Scientist: The target is a bacterial heme-binding protein: MKRVLNVGTALFLATTVLAGTQAGAQLADKKVLTLAAAKKMAAAAEAEATKNNWRVVIAIVDDGGHLLYLQRTDETQIGSIDIAIGKATTSVALKRPSKAVEDIIAGGRNAFLGVKGMTPLQGGLPIMVDNKLVGAIGVSGVTSQQDEQIAKVGLEALVK

The starting nanobody, numbered sequentially like the target, is: QVQLQESGGGLVQAGGSLRLSCAASAAIPRIAVMGWYRQAPGKERAAAAAAFLNGETVAADSVKGRFTISRDNAKNTVYLQMNSLKPEDTAVYYCAAKLSLRSRDAYWGQGTQVTVSS

The predicted pose of the binder on its target:
């Protein structure tokens, strides 16, 4: 006794998950600089300063220009505190090294010196991850070139 | 309020020297930045040099090597030593100061004329 079972074709429902780009997004994801990342950069910057027997202030700010980390090596001139912070916040505001502002003044652009909260001194560097700004590092206490050298070593501890 | 008193302008022959001074009127122990702007005839006012509280300085390329800025923090006074003067240095020189790097307020002197004759 054979009952012929007419089996209809089993339809496999393949659910494809499309990882499509969302056109016209109103909100974007971004990476946020953490205190842990700031401490890592500051430790590398401090090591470079110590290697050269340089006494500095190291400041790290987020992408809004708000302070995340500040340290002053003992006996560093207190006048360097606000300058280090200013180099970092200037670098965030422009998405460029703070030297770029110094060079604009050196090239004769008027009305920029000390205006609108800019610090026109070399020693600040933007922290860029995947071509997006996440913060900045600023250093003050030695020459502006040496300040930027320290800042670069700190930055490279996070971003290569 | 901070008032800035400039002095030291005048007439000088090309190749000569002048020293500008600018004193702040109040005993404010930490003026964040003091400096000099200049305005040549028919030109916009442009930065010449500035000195920061910790001794860092900035200067326009047109004056580097010829102008030296210094400041006496105890007197709240900034100096501009101008050497090897050229006719193109002829301008009104304005002292400027900010009490804080984050302040949007800048204080200005009335200006002092520097004239460099050929």
């Amino acid at each position: 006794m054979k009952r012929v079972l007419n089996v209809g074709t089993a339809l496999f429902l393949a659910t494809t998950v499309l990882a499509g780009t969302q056109a016209g997004a109103q909100l974007a994801d971004k990476k946020v600089l953490t205190l842990a990342a700031a401490k890592k950069m500051a430790a590398a910057a401090e090591a470079e300063a110590t290697k050269n027997n340089w006494r500095v202030v190291i400041a790290i700010v987020d992408d809004g220009g708000h302070l995340l980390y500040l340290q002053r090596t003992d006996e560093t001139q207190i006048g360097s505190i606000d300058i280090a912070i200013g180099k970092a916040t200037t670098s965030v505001a422009l998405k460029r090294p703070s030297k770029a502002v110094e060079d604009i003044i050196a090239g004769g652009r008027n009305a920029f010196l000390g205006v609108k909260g800019m610090t026109p001194l070399q020693g600040g560097l933007p922290i860029m991850v995947d071509n997006k700004l996440v913060g900045a590092i600023g250093v003050s206490g030695v020459t502006s070139q040496q300040d930027e050298q320290i800042a670069k070593v700190g930055l490279e501890a996070l971003v290569k | 309020q901070v008032q800035l008193q400039e002095s030291g302008g005048g007439l000088v022959q090309a190749g000569g020297s002048l020293r500008l001074s600018c004193a702040a009127s109040a005993a404010i122990p930490r003026i964040a930045v003091m400096g000099w702007y200049r305005q040549a005839p028919g030109k916009e006012r442009a930065a010449a040099a500035a000195a920061f509280l910790n001794g860092e300085t900035v200067a326009a390329d047109s004056v580097k090597g010829r102008f030296t800025i210094s400041r006496d923090n105890a007197k709240n006074t900034v100096y501009l030593q101008m050497n090897s003067l050229k006719p193109e240095d002829t301008a009104v020189y304005y002292c400027a100061a900010k009490l804080s790097l984050r302040s949007r307020d800048a204080y200005w002197g009335q200006g002092t004329q520097v004239t460099v004759s050929s």

Colleague: All structures and shifts in binding here are computed predictions, with no measurement to confirm them.

Scientist: The first round swaps L101Y in the binder's CDR3, where leucine rests against target D82 and I83. What happens?

Colleague: Predicted binding is weaker. Tyrosine meets the same residues, so the contacts don't explain the loss. The starting design remains the template, our best so far.

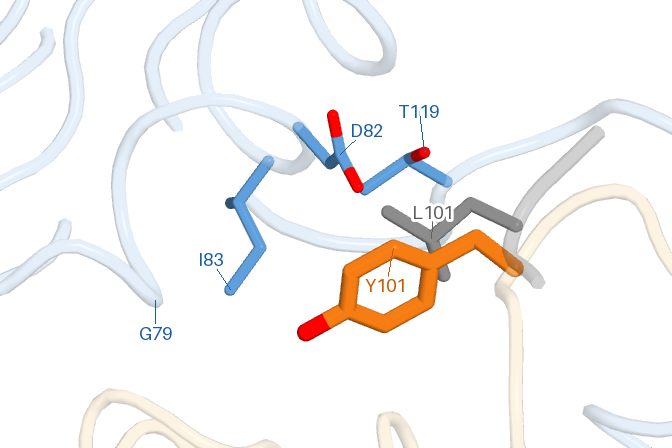
L101Y near target G79, D82, I83 and T119, with the old side chain gray, the new one orange and target residues blue. In every panel, a dashed line is a polar contact in that particular model; the text goes by what most predictions agree on, which may be fewer bonds.

Scientist: What about K98I, also in CDR3? The lysine only grazes target V115.

Colleague: Expected affinity hardly moves, so the template stands. Isoleucine brushes target L113, while binder F52 reaches target I83 and binder R102 forms a salt bridge with target D82. Those additions bring no apparent net benefit.

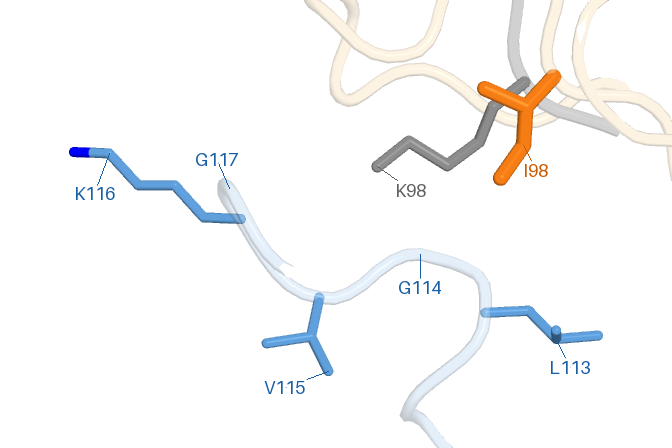
K98I beside target residues L113 through G117.

Scientist: And L101S, putting a small polar group where leucine meets target D82 and I83?

Colleague: Predicted binding is about the same, and leucine stays. Serine hydrogen-bonds to target D82 and T119, and binder S100 and R102 also engage D82. But binder N54 and E56 lose hydrogen bonds to target S80 and S140, respectively, so gains and losses may cancel.

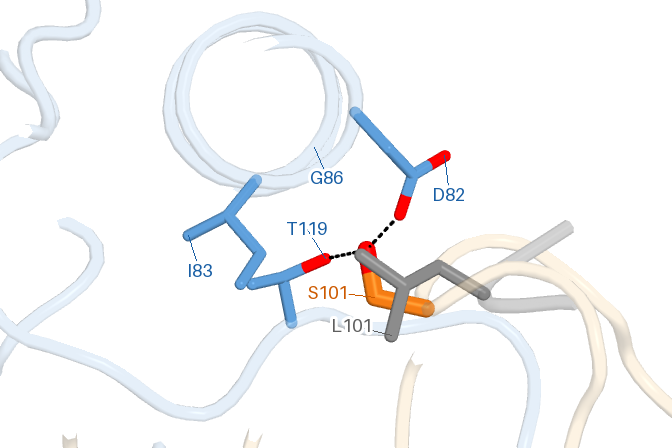
L101S with target D82, I83, G86 and T119.

Scientist: Next is E56T in CDR2. The glutamate forms a salt bridge with target K87, hydrogen-bonds to S140 and S144, and lies against L121, though near the like-charged D147.

Colleague: The swap is predicted to destabilize the complex. Threonine keeps only the L121 contact, and binder L101 slips off target D82. Glutamate's polar network probably outweighs any repulsion from D147.

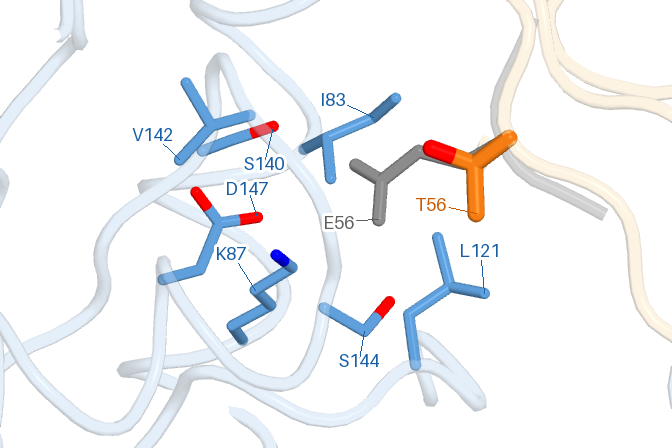
E56T among target K87, L121, S140, S144 and D147.

Scientist: How does E56N fare, with an amide replacing the carboxylate that pairs with target K87?

Colleague: It is expected to be a weaker binder too. Its modelled placement is too uncertain to describe contacts. Both replacements are shorter and neutral, suggesting that reach, charge or both matter. E56 stays.

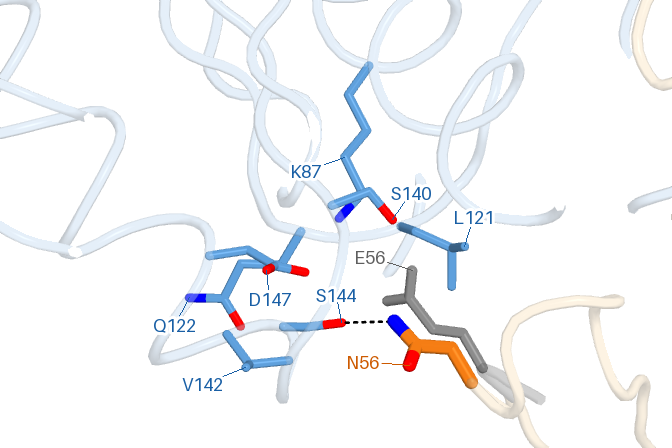
E56N near target K87, L121, S140, S144 and D147.

Scientist: What does A32F do? This CDR1 alanine has no consistent contact with the target.

Colleague: Predicted binding is stronger, and A32F joins the template. The ring settles against target D82 and I83, while binder L101 shifts from I83 to I85 and binder F52 gains I83. Covering more of that helix plausibly outweighs the hydrogen bonds lost from binder N54 to target S80 and binder E56 to target S140.

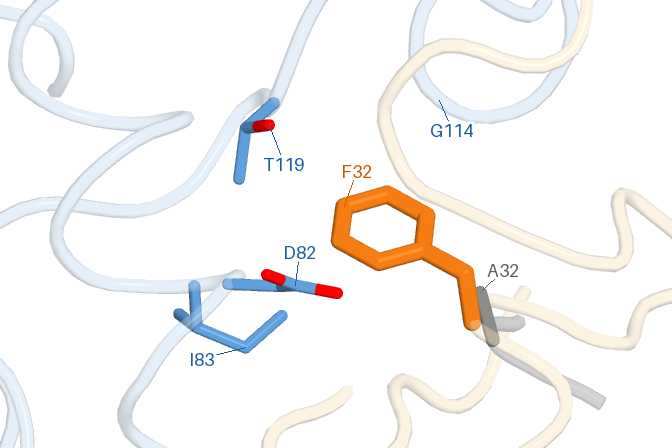
A32F alongside target D82, I83, G114 and T119.

Scientist: In this template, binder L101 lies against target D82, I85 and G86. What comes of L101V?

Colleague: It is expected to reduce affinity sharply. Valine retains only D82, perhaps being too short to span the patch. Binder V58 gains target I105, which apparently doesn't compensate.

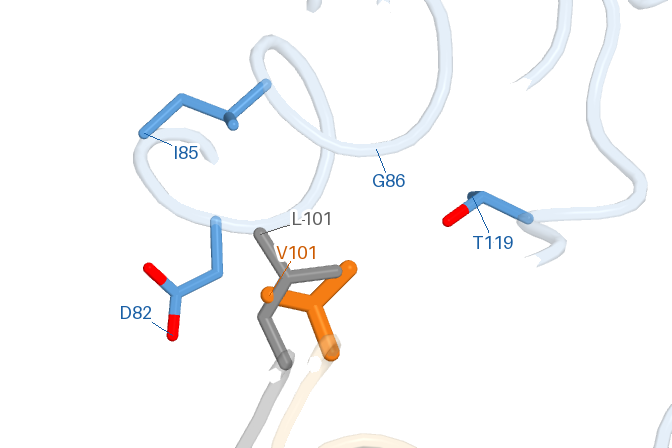
L101V facing target D82, I85, G86 and T119.

Scientist: And L101H, offering a ring to leucine's partners, target D82, I85 and G86?

Colleague: Predicted binding is much weaker. Histidine touches all three, so reach alone isn't enough. A flat, polar ring may suit this surface less than leucine's nonpolar branches.

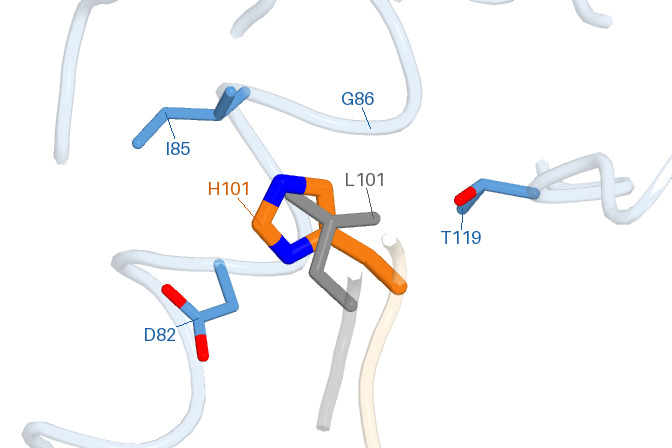
L101H with target D82, I85, G86 and T119.

Scientist: Over in CDR2, binder V58 leans on target E102. Does V58I change anything?

Colleague: Expected affinity is essentially level, so valine remains. Isoleucine keeps E102 and adds target I105. The site seems to accommodate the extra carbon without rewarding it.

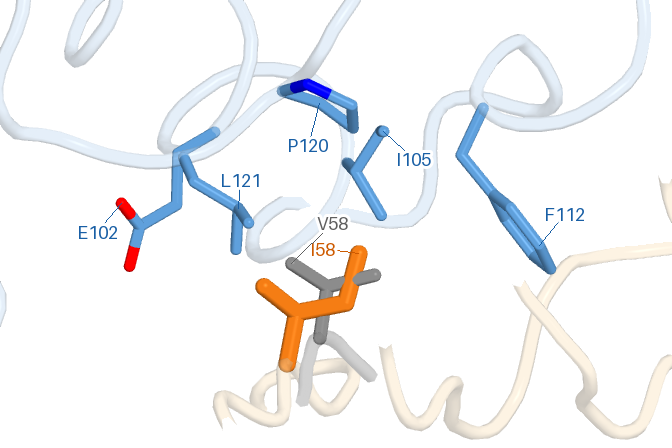
V58I near target E102, I105, F112, P120 and L121.

Scientist: Its neighbor, binder A59, skims target I105 and A106. What about A59P?

Colleague: That is predicted to destabilize the complex. Proline only brushes A106, although binder V33, V58 and R104 gain contacts with target F112, I105 and K116, respectively. The contacts offer no clear cause; proline may constrain the backbone unfavorably.

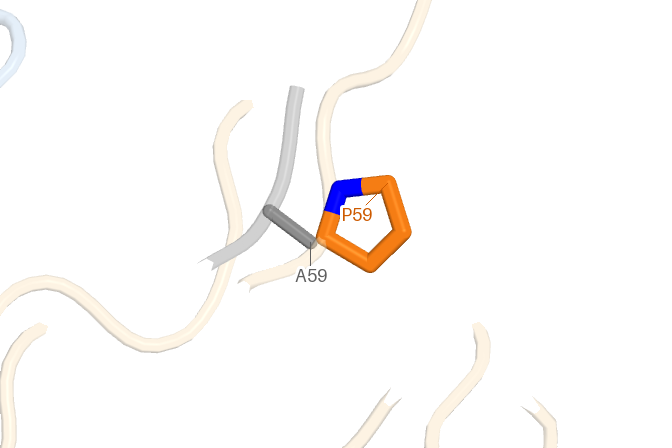
A59P, with no target residue close enough to be drawn.

Scientist: Binder K98 now rests on target V115. How does K98L turn out?

Colleague: Predicted binding weakens. Leucine sits against target G114 instead, and binder N54 and E56 recover their bonds to target S80 and S140. Losing V115 might matter now that lysine contacts it more fully. Isoleucine was tolerated on the earlier template, so I can't call the charge essential.

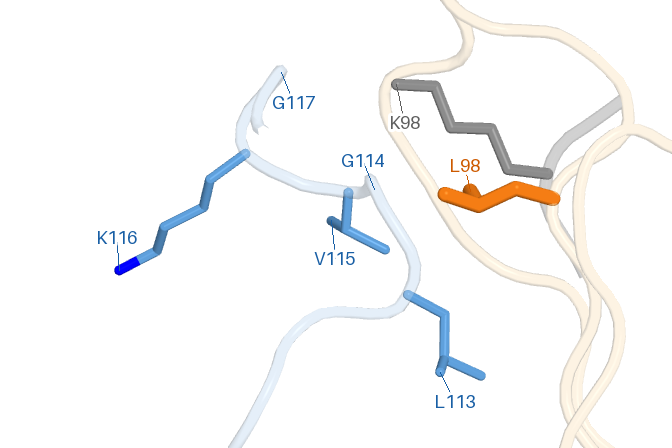
K98L beside target residues L113 through G117.

Scientist: Then L53F in CDR2, where leucine covers target G79?

Colleague: We expect a weaker binder. The ring still meets only G79, while binder N54 and E56 regain those hydrogen bonds and binder V58 adds target I105. Nothing there explains the decline, though the extra bulk finds no new partner.

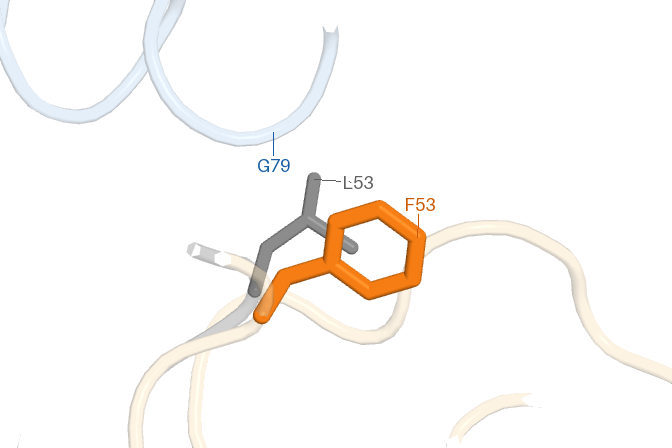
L53F next to target G79.

Scientist: What if L101Q places a flexible amide where leucine meets target D82, I85 and G86?

Colleague: It is expected to reduce affinity, though less than valine or histidine. Glutamine keeps G86 and hydrogen-bonds to the backbone of target G117, and the S80 and S140 bonds return. These may partly offset losing contact with D82 and I85. Leucine stays.

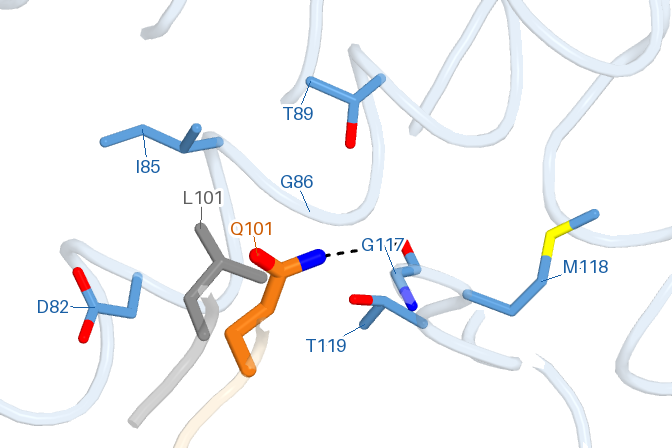
L101Q among target D82, I85, G86, G117 and T119.

Scientist: Now N54D in CDR2. Asparagine touches target G79 and I83 and hydrogen-bonds to S140 and, through its own backbone, to Q77.

Colleague: Predicted binding is practically unchanged, and the template keeps asparagine. Aspartate preserves both bonds and I83, trading G79 for target S80. Its similar shape and ability to accept hydrogen bonds probably make it an adequate substitute.

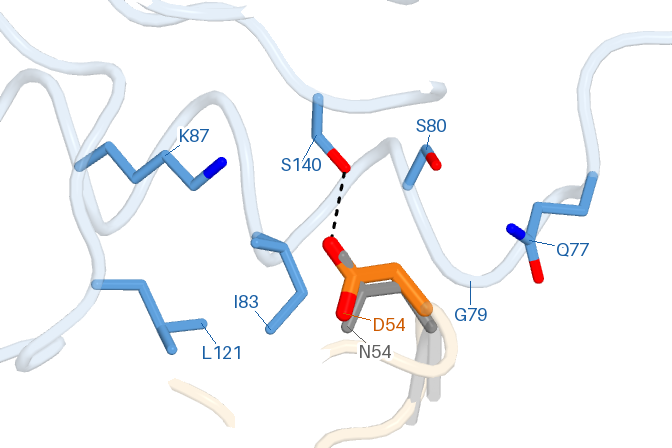
N54D with target Q77, G79, S80, I83 and S140.

Scientist: How about L53Q, a polar replacement for the leucine on target G79?

Colleague: There is little predicted difference, so leucine remains. Glutamine holds G79 and also reaches target I83. The position appears to accept a flexible chain of either polarity more readily than phenylalanine's ring.

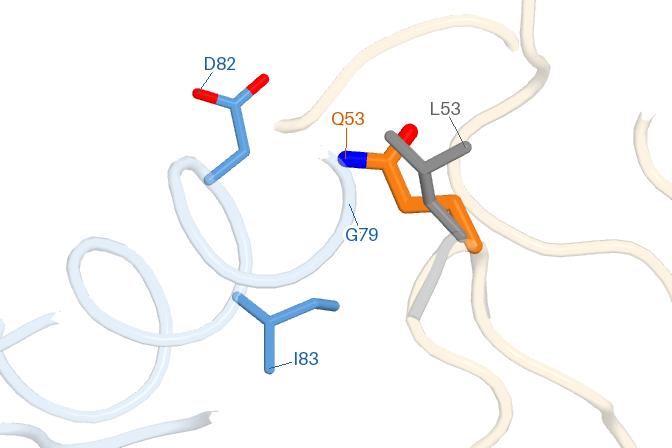
L53Q near target G79, D82 and I83.

Scientist: What does L101S do with binder F32 present, and leucine against target D82, I85 and G86?

Colleague: This time it is predicted to destabilize the complex severely. Serine makes only glancing contact with target D82, G86, G117 and T119, without its earlier hydrogen bonds. F32 seems to alter this site so that leucine matters more. A swap tolerated in one template can be costly in another.

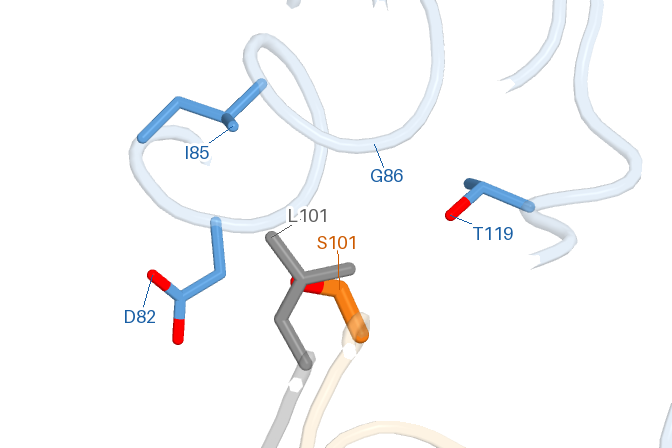
L101S facing target D82, I85, G86 and T119.

Scientist: And A50L in CDR2, where alanine touches target F112?

Colleague: It is expected to enhance affinity and enters the template. Leucine itself has no persistent target contact, but binder N54 settles against target Q77 and bonds to S80, and binder E56 bonds to target S140. The effect may be indirect, through positioning of CDR2. Those bonds also return in designs predicted to be weaker, so they can't be the whole explanation.

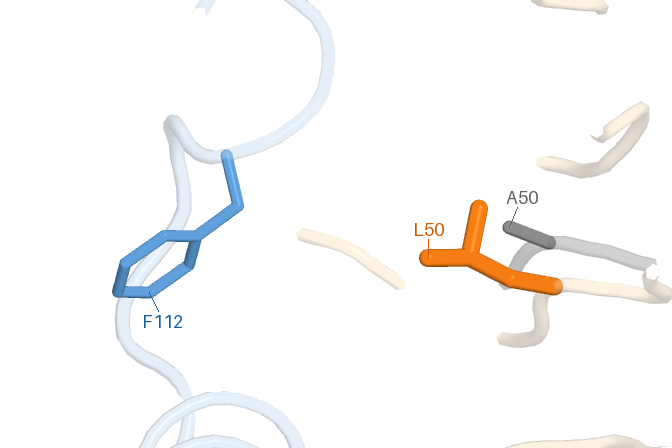
A50L beside target F112.

Scientist: Which design comes out best overall?

Colleague: The one carrying A32F+A50L: QVQLQESGGGLVQAGGSLRLSCAASAAIPRIFVMGWYRQAPGKERAAAALAFLNGETVAADSVKGRFTISRDNAKNTVYLQMNSLKPEDTAVYYCAAKLSLRSRDAYWGQGTQVTVSS

Its predicted binding is much stronger than the starting design's, with moderate confidence in the modelled interface.

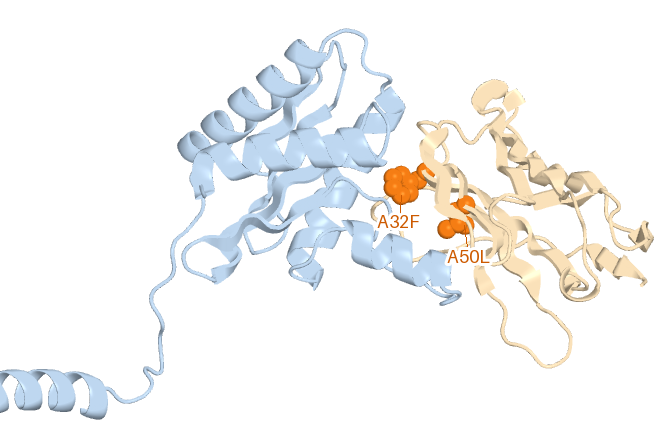
The whole final complex, with the target pale blue, the binder pale orange and side chains that differ from the start as orange spheres.

Scientist: So what does this target want from a binder?

Colleague: The predictions favor nonpolar coverage of the target helix around D82 to G86. Binder F32 covers D82, I83 and nearby T119, while binder L101 spans D82, I85 and G86. Beside that, they favor glutamate at binder 56 to engage target K87, S140 and S144, with asparagine or aspartate at 54 also bonding to S140. Leucine is preferred to alanine at binder 50, perhaps as structural support.

Binder F52 against target I83, P120 and L121, and framework Y37 and W108 against target L113, add aromatic contacts, though no swap tests them. Binder 53 accepts leucine or glutamine, and 58 valine or isoleucine.

In the binder, the predictions argue against shorter neutral residues at 56, phenylalanine at 53, proline at 59 and leucine at 98. Above all, with F32 present, they disfavor replacing L101 with a smaller or more polar side chain.